# Side-chain replacements in a minibinder against a glyoxalase family protein

The target is a glyoxalase/bleomycin resistance/dioxygenase family protein from Aeromonadaceae.

Target sequence: MFAFHHVTISVRELDTAEGFYRGLGFVPAYRWQDDEGQLQICHLRLGQALLELYCFRPVDDPELSAMPPWAHGFRLGLRHFALQVDDLDRALNALHGAGMLVDKPSPVKGQTCARYVFILDPDGNSVELLEGPLVEIQRPESDSLGR

Starting binder sequence: GLEGMSQKELRRELFELMLEFSDIYAKLTPENRQEIMRIFAEKIKERFGQNTSSIGAMMAFFREALKSDPEELRKSIALFREMIPIAERILREQ

Predicted starting complex, target first:
């Protein structure tokens, strides 16, 4: 039997990334580094969820803007993880007021009738903020992609 | 015109335009990519009434556009057909 343990993202600076994720409610749980400090790891906890931050030196930092916003669904690989919130507008207002967002994004309505939006961490990693529980997908007659 | 195309055909057309634009976008400087995104956000607000000034909001907008009905798909196709020449001009001038 398997259980979900963690997701790993790479970050440029542990302290900067940790500050961002603490603003989302994560709490530091563990830090480690190798003898020369070339690889550093930080574990952050949010409830039962564990997020692992990897900071390797040197970093290969390709331009994040090289991937256009419309290509995130087409390019294979891990794309994002999601955090559920009770009130997305309140959460976005709080994050914006805390200086964690450049602009306050407008949520969109997803196929599950849940509202959501993506935000970027300081290194350009994508985080989905999702309001409400997921519901069974409904198939309108005009939507050939249905599911 | 796109009037004779099914939703499936319209979705395929939009996807092909997105791929074509991706090739141009990859050749732009970071500064010109930001300019393209600014122009996109202005046109999206004008035509769809949606604020996509953040990258995350724009990602969500394009993801939902591929799932939309034929009328919305035609609007998205028109948007990309307009944006591609703009991006090509910017590329030539950089």
């Amino acid at each position: 039997m398997f259980a979900f343990h963690h997701v790993t993202i790479s970050v440029r600076e542990l302290d900067t990334a940790e500050g961002f994720y603490r603003g989302l409610g994560f709490v530091p749980a563990y830090r480690w580094q190798d003898d020369e400090g070339q690889l550093q790891i930080c574990h952050l906890r949010l409830g039962q969820a564990l997020l692992e931050l990897y900071c390797f030196r040197p970093v290969d930092d390709p331009e994040l803007s090289a991937m256009p916003p419309w290509a995130h669904g087409f390019r294979l690989g891990l794309r994002h993880f999601a955090l559920q919130v009770d009130d997305l507008d309140r959460a976005l207002n709080a994050l914006h007021g805390a200086g964690m967002l450049v602009d306050k994004p407008s949520p969109v309505k997803g196929q599950t009738c849940a509202r959501y939006v993506f935000i970027l961490d300081p290194d350009g990693n994508s985080v989905e903020l999702l309001e409400g529980p997921l519901v069974e997908i409904q198939r309108p007659e005009s939507d050939s992609l249905g599911r | 015109g796109l009037e004779g195309m099914s939703q499936k055909e319209l979705r395929r057309e939009l996807f092909e335009l997105m791929l074509e634009f991706s090739d141009i976008y990859a050749k732009l400087t970071p500064e010109n990519r930001q300019e393209i995104m600014r122009i996109f956000a202005e046109k999206i607000k004008e035509r769809f009434g949606q604020n996509t000034s953040s990258i995350g909001a724009m990602m969500a907008f394009f993801r939902e556009a591929l799932k939309s009905d034929p009328e919305e798909l035609r609007k998205s196709i028109a948007l990309f057909r307009e944006m591609i020449p703009i991006a090509e001009r910017i590329l030539r001038e950089q």

Every structure and every verdict on binding here comes from prediction, not measurement.

## Variant 1: K8W and E64S

If K8W and E64S are introduced into the binder, predicted binding weakens sharply, and the complex cannot be modelled reliably. Binder Lys8, in helix 1, has no lasting target contact, whereas Glu64, in helix 3, hydrogen-bonds to target Tyr116. Serine may be too short to do so, though either replacement could be responsible. The starting design remains the template, the best design so far.

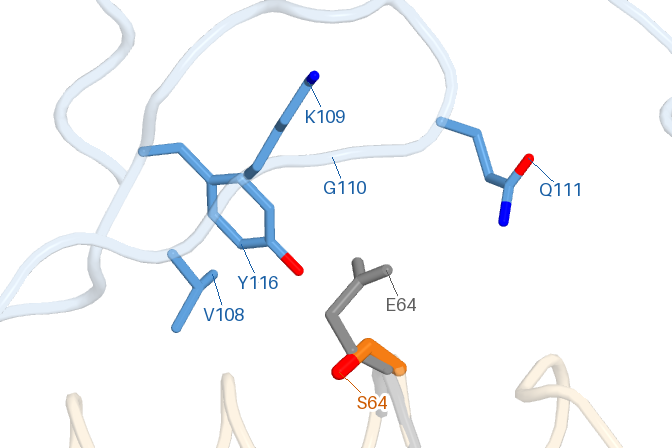
E64S laid onto the template's pose, with the old side chain gray, the new one orange, and target residues including Gln111 and Tyr116 blue. In every panel, a dashed line is a polar contact in that particular model; some don't hold up in repeat predictions, and the text doesn't count them.

## Variant 2: F21W and Q50M

Due to F21W and Q50M, the modelled interaction is severely undermined. In the template, Phe21 of helix 1 rests against target Trp70, and loop residue Gln50 grazes target Ser106 and Val108. A larger ring might crowd Trp70, but the variant yields no dependable structure to check. Neither replacement is kept.

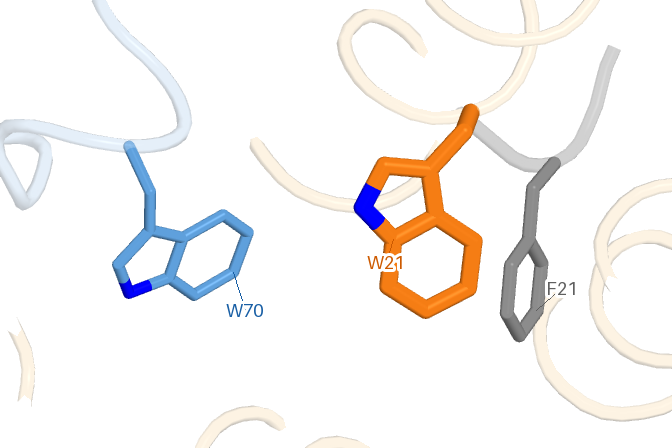
F21W beside target Trp70.

## Variant 3: F15Q and D69N

Once F15Q and D69N are introduced, the binder is predicted to be neither tighter nor weaker. In helix 1, Gln15 lies against target Phe74 as phenylalanine does, suggesting that a ring is optional here. Binder loop position 69 makes no regular contact either way. The template is unchanged.

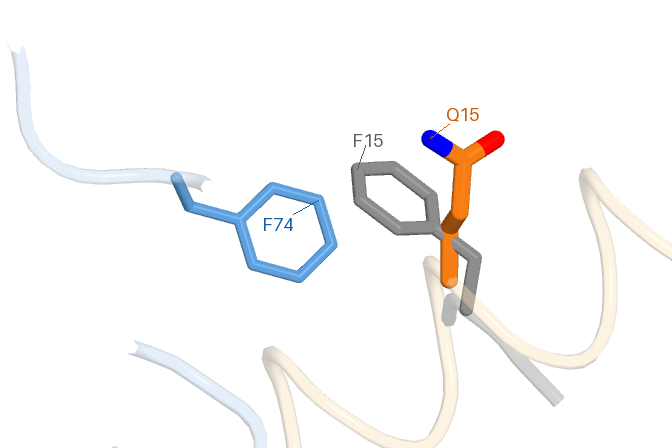
F15Q beside target Phe74.

## Variant 4: Y25F and I55Y

Note on Y25F and I55Y: computed binding stays put. Binder Phe25 keeps target Pro68 and Trp70 as neighbours and adds Ala66, while binder Tyr55 gains a hydrogen bond to the backbone of target Met67. Packing against target Pro105 and Tyr116 diminishes elsewhere, perhaps cancelling these gains. The template stands.

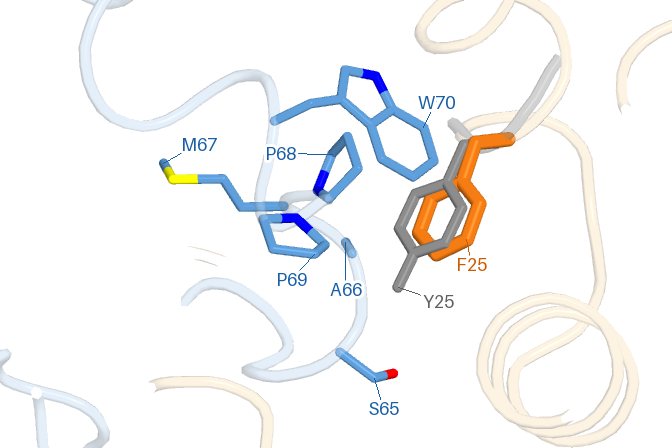
Y25F with the target stretch from Ser65 to Trp70.

## Variant 5: N51D and R63Q

The binder is altered by N51D and R63Q. Its predicted grip is thereby tightened. In helix 3, Gln63 preserves arginine's contact with target Phe118 and adds a hydrogen bond to target Tyr116, so the shorter, neutral amide may fit better. Binder loop position 51 still only brushes target Ser106, but its neighbour Gln50 now hydrogen-bonds to the backbone of target Pro107. Either replacement could contribute, and both enter the template.

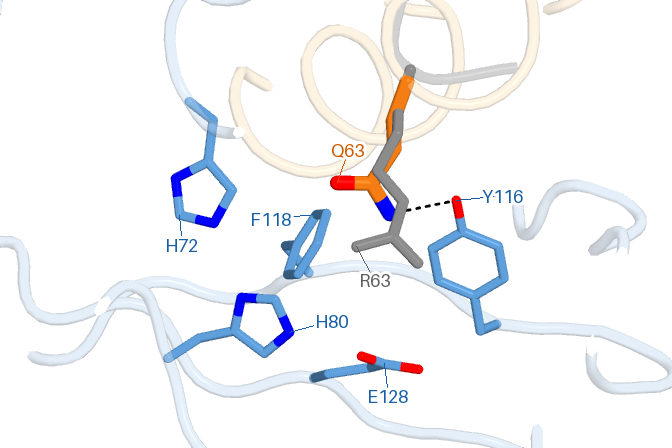
R63Q among target residues including His72, Tyr116 and Phe118.

## Variant 6: F21L and M37L

One would expect the F21L and M37L variant to bind more tightly than the template. Binder Leu21 still meets target Trp70, while Leu37, in helix 2, keeps target Pro69 but gives up methionine's contact with Trp70. Both positions stay hydrophobic, and the contacts do not explain the gain. This variant becomes the template.

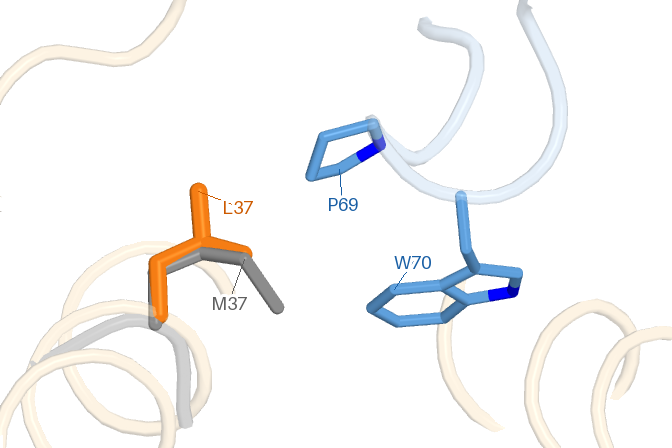
M37L beside target Pro69 and Trp70.

## Variant 7: F15Q and Q63E

If F15Q and Q63E are introduced, predicted binding stays about the same. Binder Gln15 again touches target Phe74. Like glutamine, binder Glu63 can accept a hydrogen bond, and it retains both the bond to target Tyr116 and the contact with Phe118. Neither replacement is adopted.

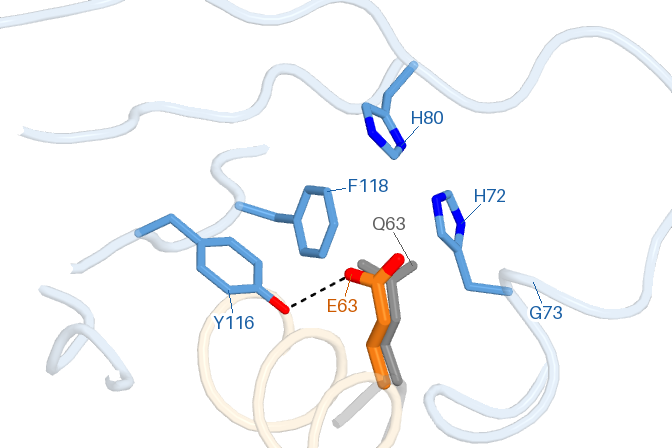
Q63E among target residues including His72, Tyr116 and Phe118.

## Variant 8: M58L and K67V

With M58L and K67V, the modelled interaction is essentially undisturbed. Both helix 3 positions keep their partners: Leu58 meets target Pro69, and Val67 meets target Gln111. Binder Glu64 gains a hydrogen bond to that glutamine, possibly offsetting the bonds that binder Gln50 loses to the target backbone. The template stays as it is.

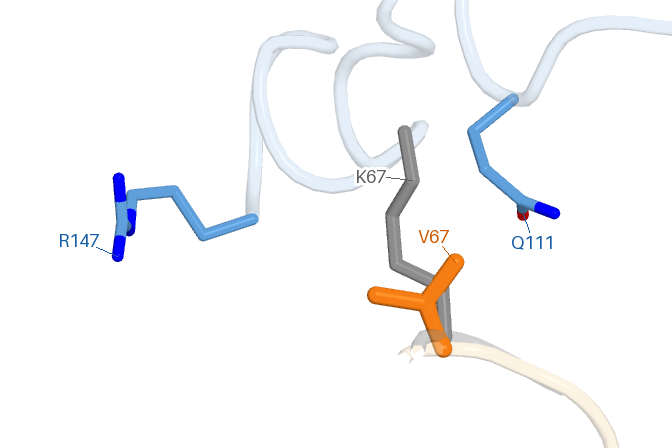
K67V with target Gln111 and Arg147.

## Variant 9: A60L and E64L

Once A60L and E64L are introduced, the design becomes a far weaker binder in the prediction. In the template, Ala60 nestles among target Val108, Tyr116 and Phe118, and Glu64 hydrogen-bonds to target Tyr116 and the Gln111 backbone. In the variant the binder shifts, and both leucines reach only target Phe118. Added bulk and lost polar bonds are both plausible causes. The pair is dropped.

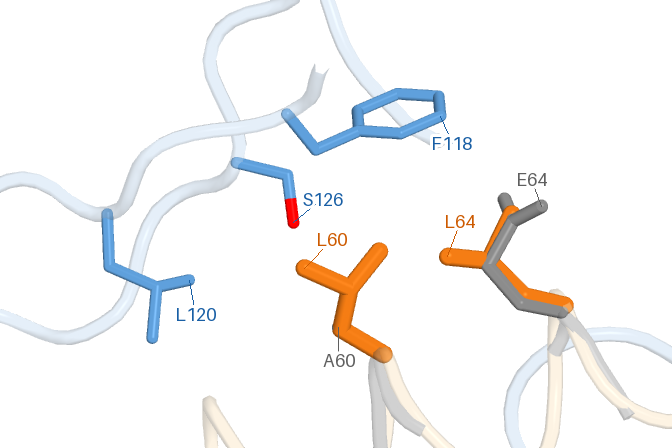
E64L and A60L, with the old binder laid onto the new pose, near target Phe118, Leu120 and Ser126.

## Variant 10: P30L and F61L

Note on P30L and F61L: predicted binding goes down. Both binder positions are peripheral. Position 30, in helix 2, trades a faint contact with target Glu63 for one with Ser65, and position 61, in helix 3, skims target Val108 either way. Binder Gln50 loses its hydrogen bonds, but that also happens without penalty in variant 8, so the cause is unclear. The template is retained.

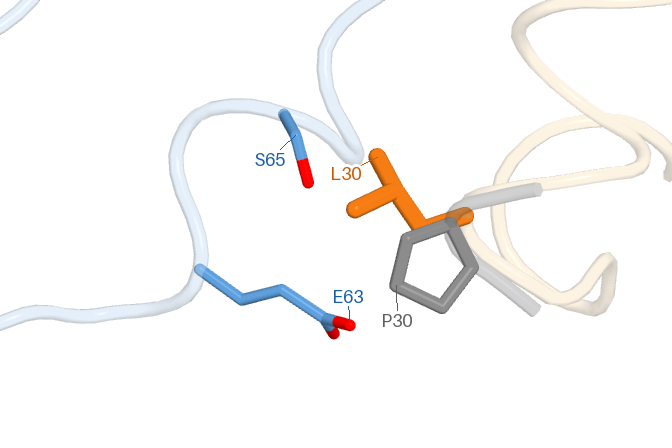
P30L near target Glu63 and Ser65.

## Variant 11: F15Q and F40M

The binder is altered by F15Q and F40M, and its computed hold on the target tightens. Binder Gln15 keeps target Phe74, and Met40, in helix 2, keeps target Trp70, which binder Leu37 now also reaches. Flexible methionine may settle around the tryptophan better than a rigid ring does. The earlier neutral results with F15Q point toward F40M, although it is never tested alone. Both are carried forward.

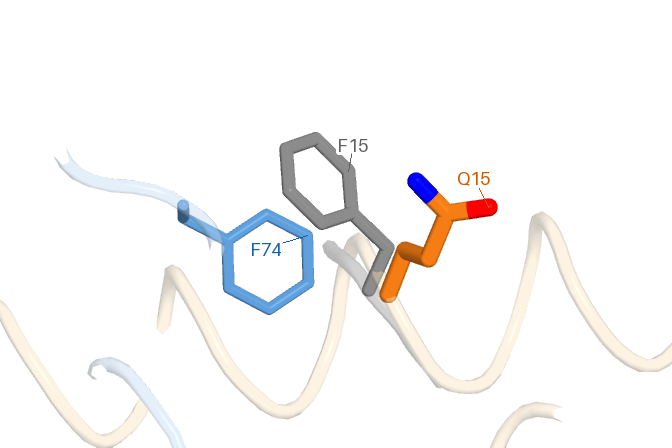
F15Q next to target Phe74.

## Variant 12: I55E and M59I

One would expect the I55E and M59I variant to bind far more weakly than the template. Both helix 3 positions keep their target neighbours: Pro69 and Leu120 for position 55, and Pro69, His72 and Phe118 for position 59. However, glutamate brings a charge against nonpolar groups, and isoleucine branches near the backbone where methionine is slender. Either could be costly, and the salt bridge from binder Arg33 to target Glu63 also disappears. Neither is kept.

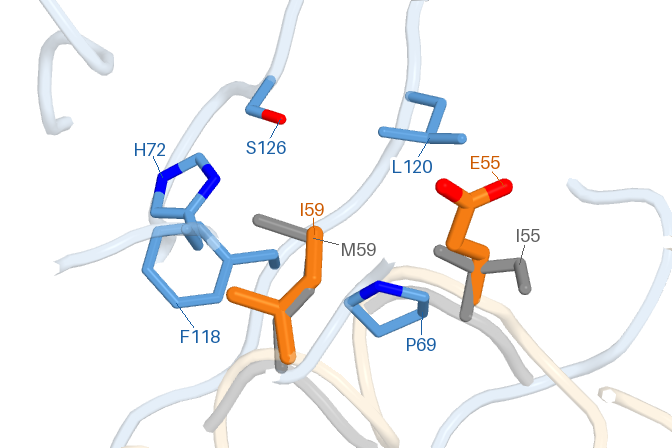
M59I and I55E with target residues including Pro69, His72, Phe118 and Leu120.

## Variant 13: A60Y and F62V

If A60Y and F62V are introduced, predicted binding falls steeply, and no trustworthy arrangement of the complex emerges. Tyrosine probably overfills the space that binder Ala60 occupies among target Val108, Tyr116 and Phe118, consistent with variant 9. Valine may also fall short of target Trp70, which binder Phe62 touches. The template is unchanged.

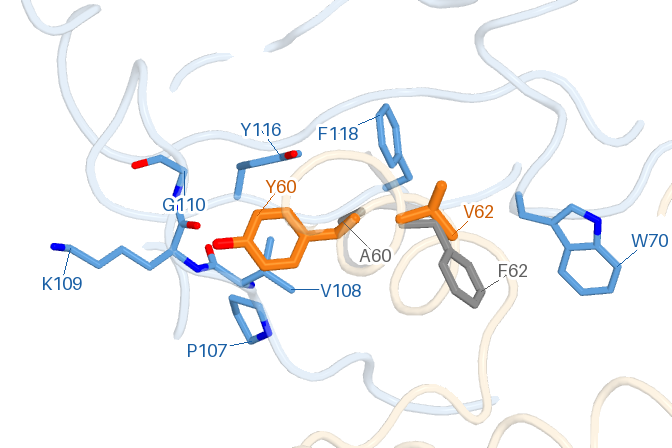
A60Y and F62V laid onto the template's pose, near target residues including Trp70, Val108, Tyr116 and Phe118.

## Variant 14: S22A and Q63E

Due to S22A and Q63E, the predicted interaction is undermined. In helix 1, Ala22 still touches target Pro68 but lacks the hydroxyl through which serine hydrogen-bonds to target Trp70. That loss is a likely cause, since Q63E is tolerated in variant 7. Here, though, binder Glu63 also loses its bond to target Tyr116, so it may share the blame. Both are set aside.

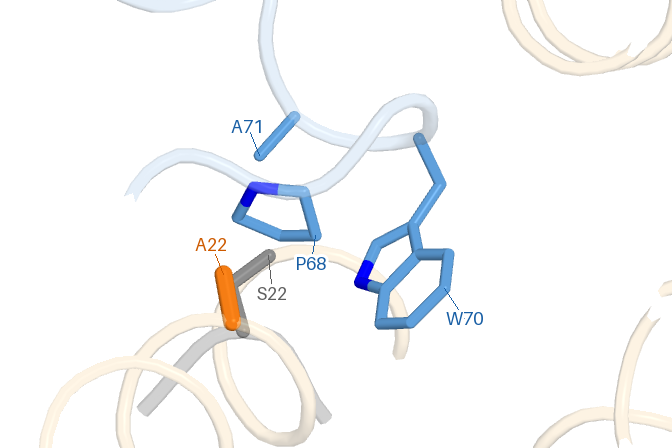
S22A beside target Pro68, Trp70 and Ala71.

## Variant 15: Q15V and G56L

Once Q15V and G56L are introduced, the binder is expected to be much weaker. Binder Val15 maintains the contact with target Phe74. In helix 3, Gly56 lies just within reach of target Val117 and Phe118, whereas Leu56 presses against Phe118, Ile119 and Leu120. Binder Ile55 loses target Leu120, suggesting that the added side chain props the helix away. The template stands.

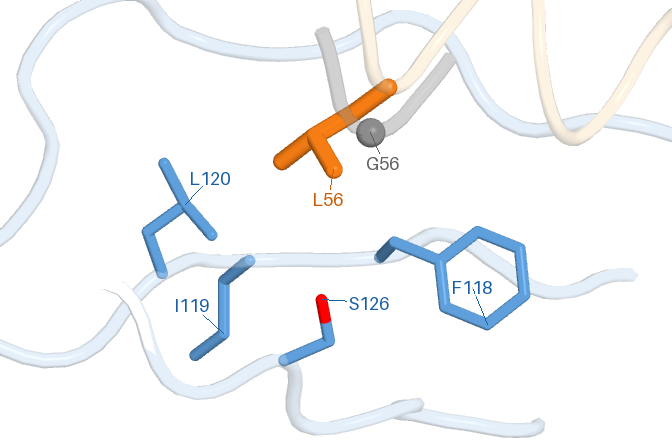
G56L with target Phe118, Ile119, Leu120 and Ser126.

## The final design

Variant 11 is the best overall, with far stronger predicted binding than the start and a confidently modelled interface. It carries F15Q, F21L, M37L, F40M, N51D and R63Q.

Final binder sequence: GLEGMSQKELRRELQELMLELSDIYAKLTPENRQEILRIMAEKIKERFGQDTSSIGAMMAFFQEALKSDPEELRKSIALFREMIPIAERILREQ

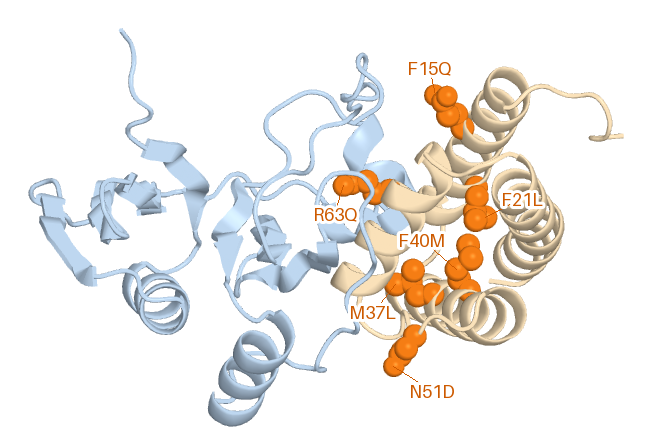
The final complex, with the target pale blue, the binder pale orange, and side chains that differ from the start as orange spheres.

## What this target wants from a binder

The predictions favor a largely hydrophobic cradle around target Pro69 and Trp70, built from binder Met18, Leu21, Tyr25, Leu37, Met40, Met58, Phe62 and Phe80, with Ser22 supplying a hydrogen bond. The better designs have aliphatic chains in place of rings at binder positions 21 and 40, while position 15 accepts phenylalanine or glutamine against target Phe74.

Along target Tyr116, Phe118 and Leu120, they favor nonpolar Ile55 and Met59 on the binder, very small residues at 56 and 60, and hydrogen-bonding side chains at 63 and 64. Because replacements come in pairs, the cautions are inferences: avoid bulk at 56 or 60, charge at 55 together with branching at 59, and loss of the polar groups at 22 or 64.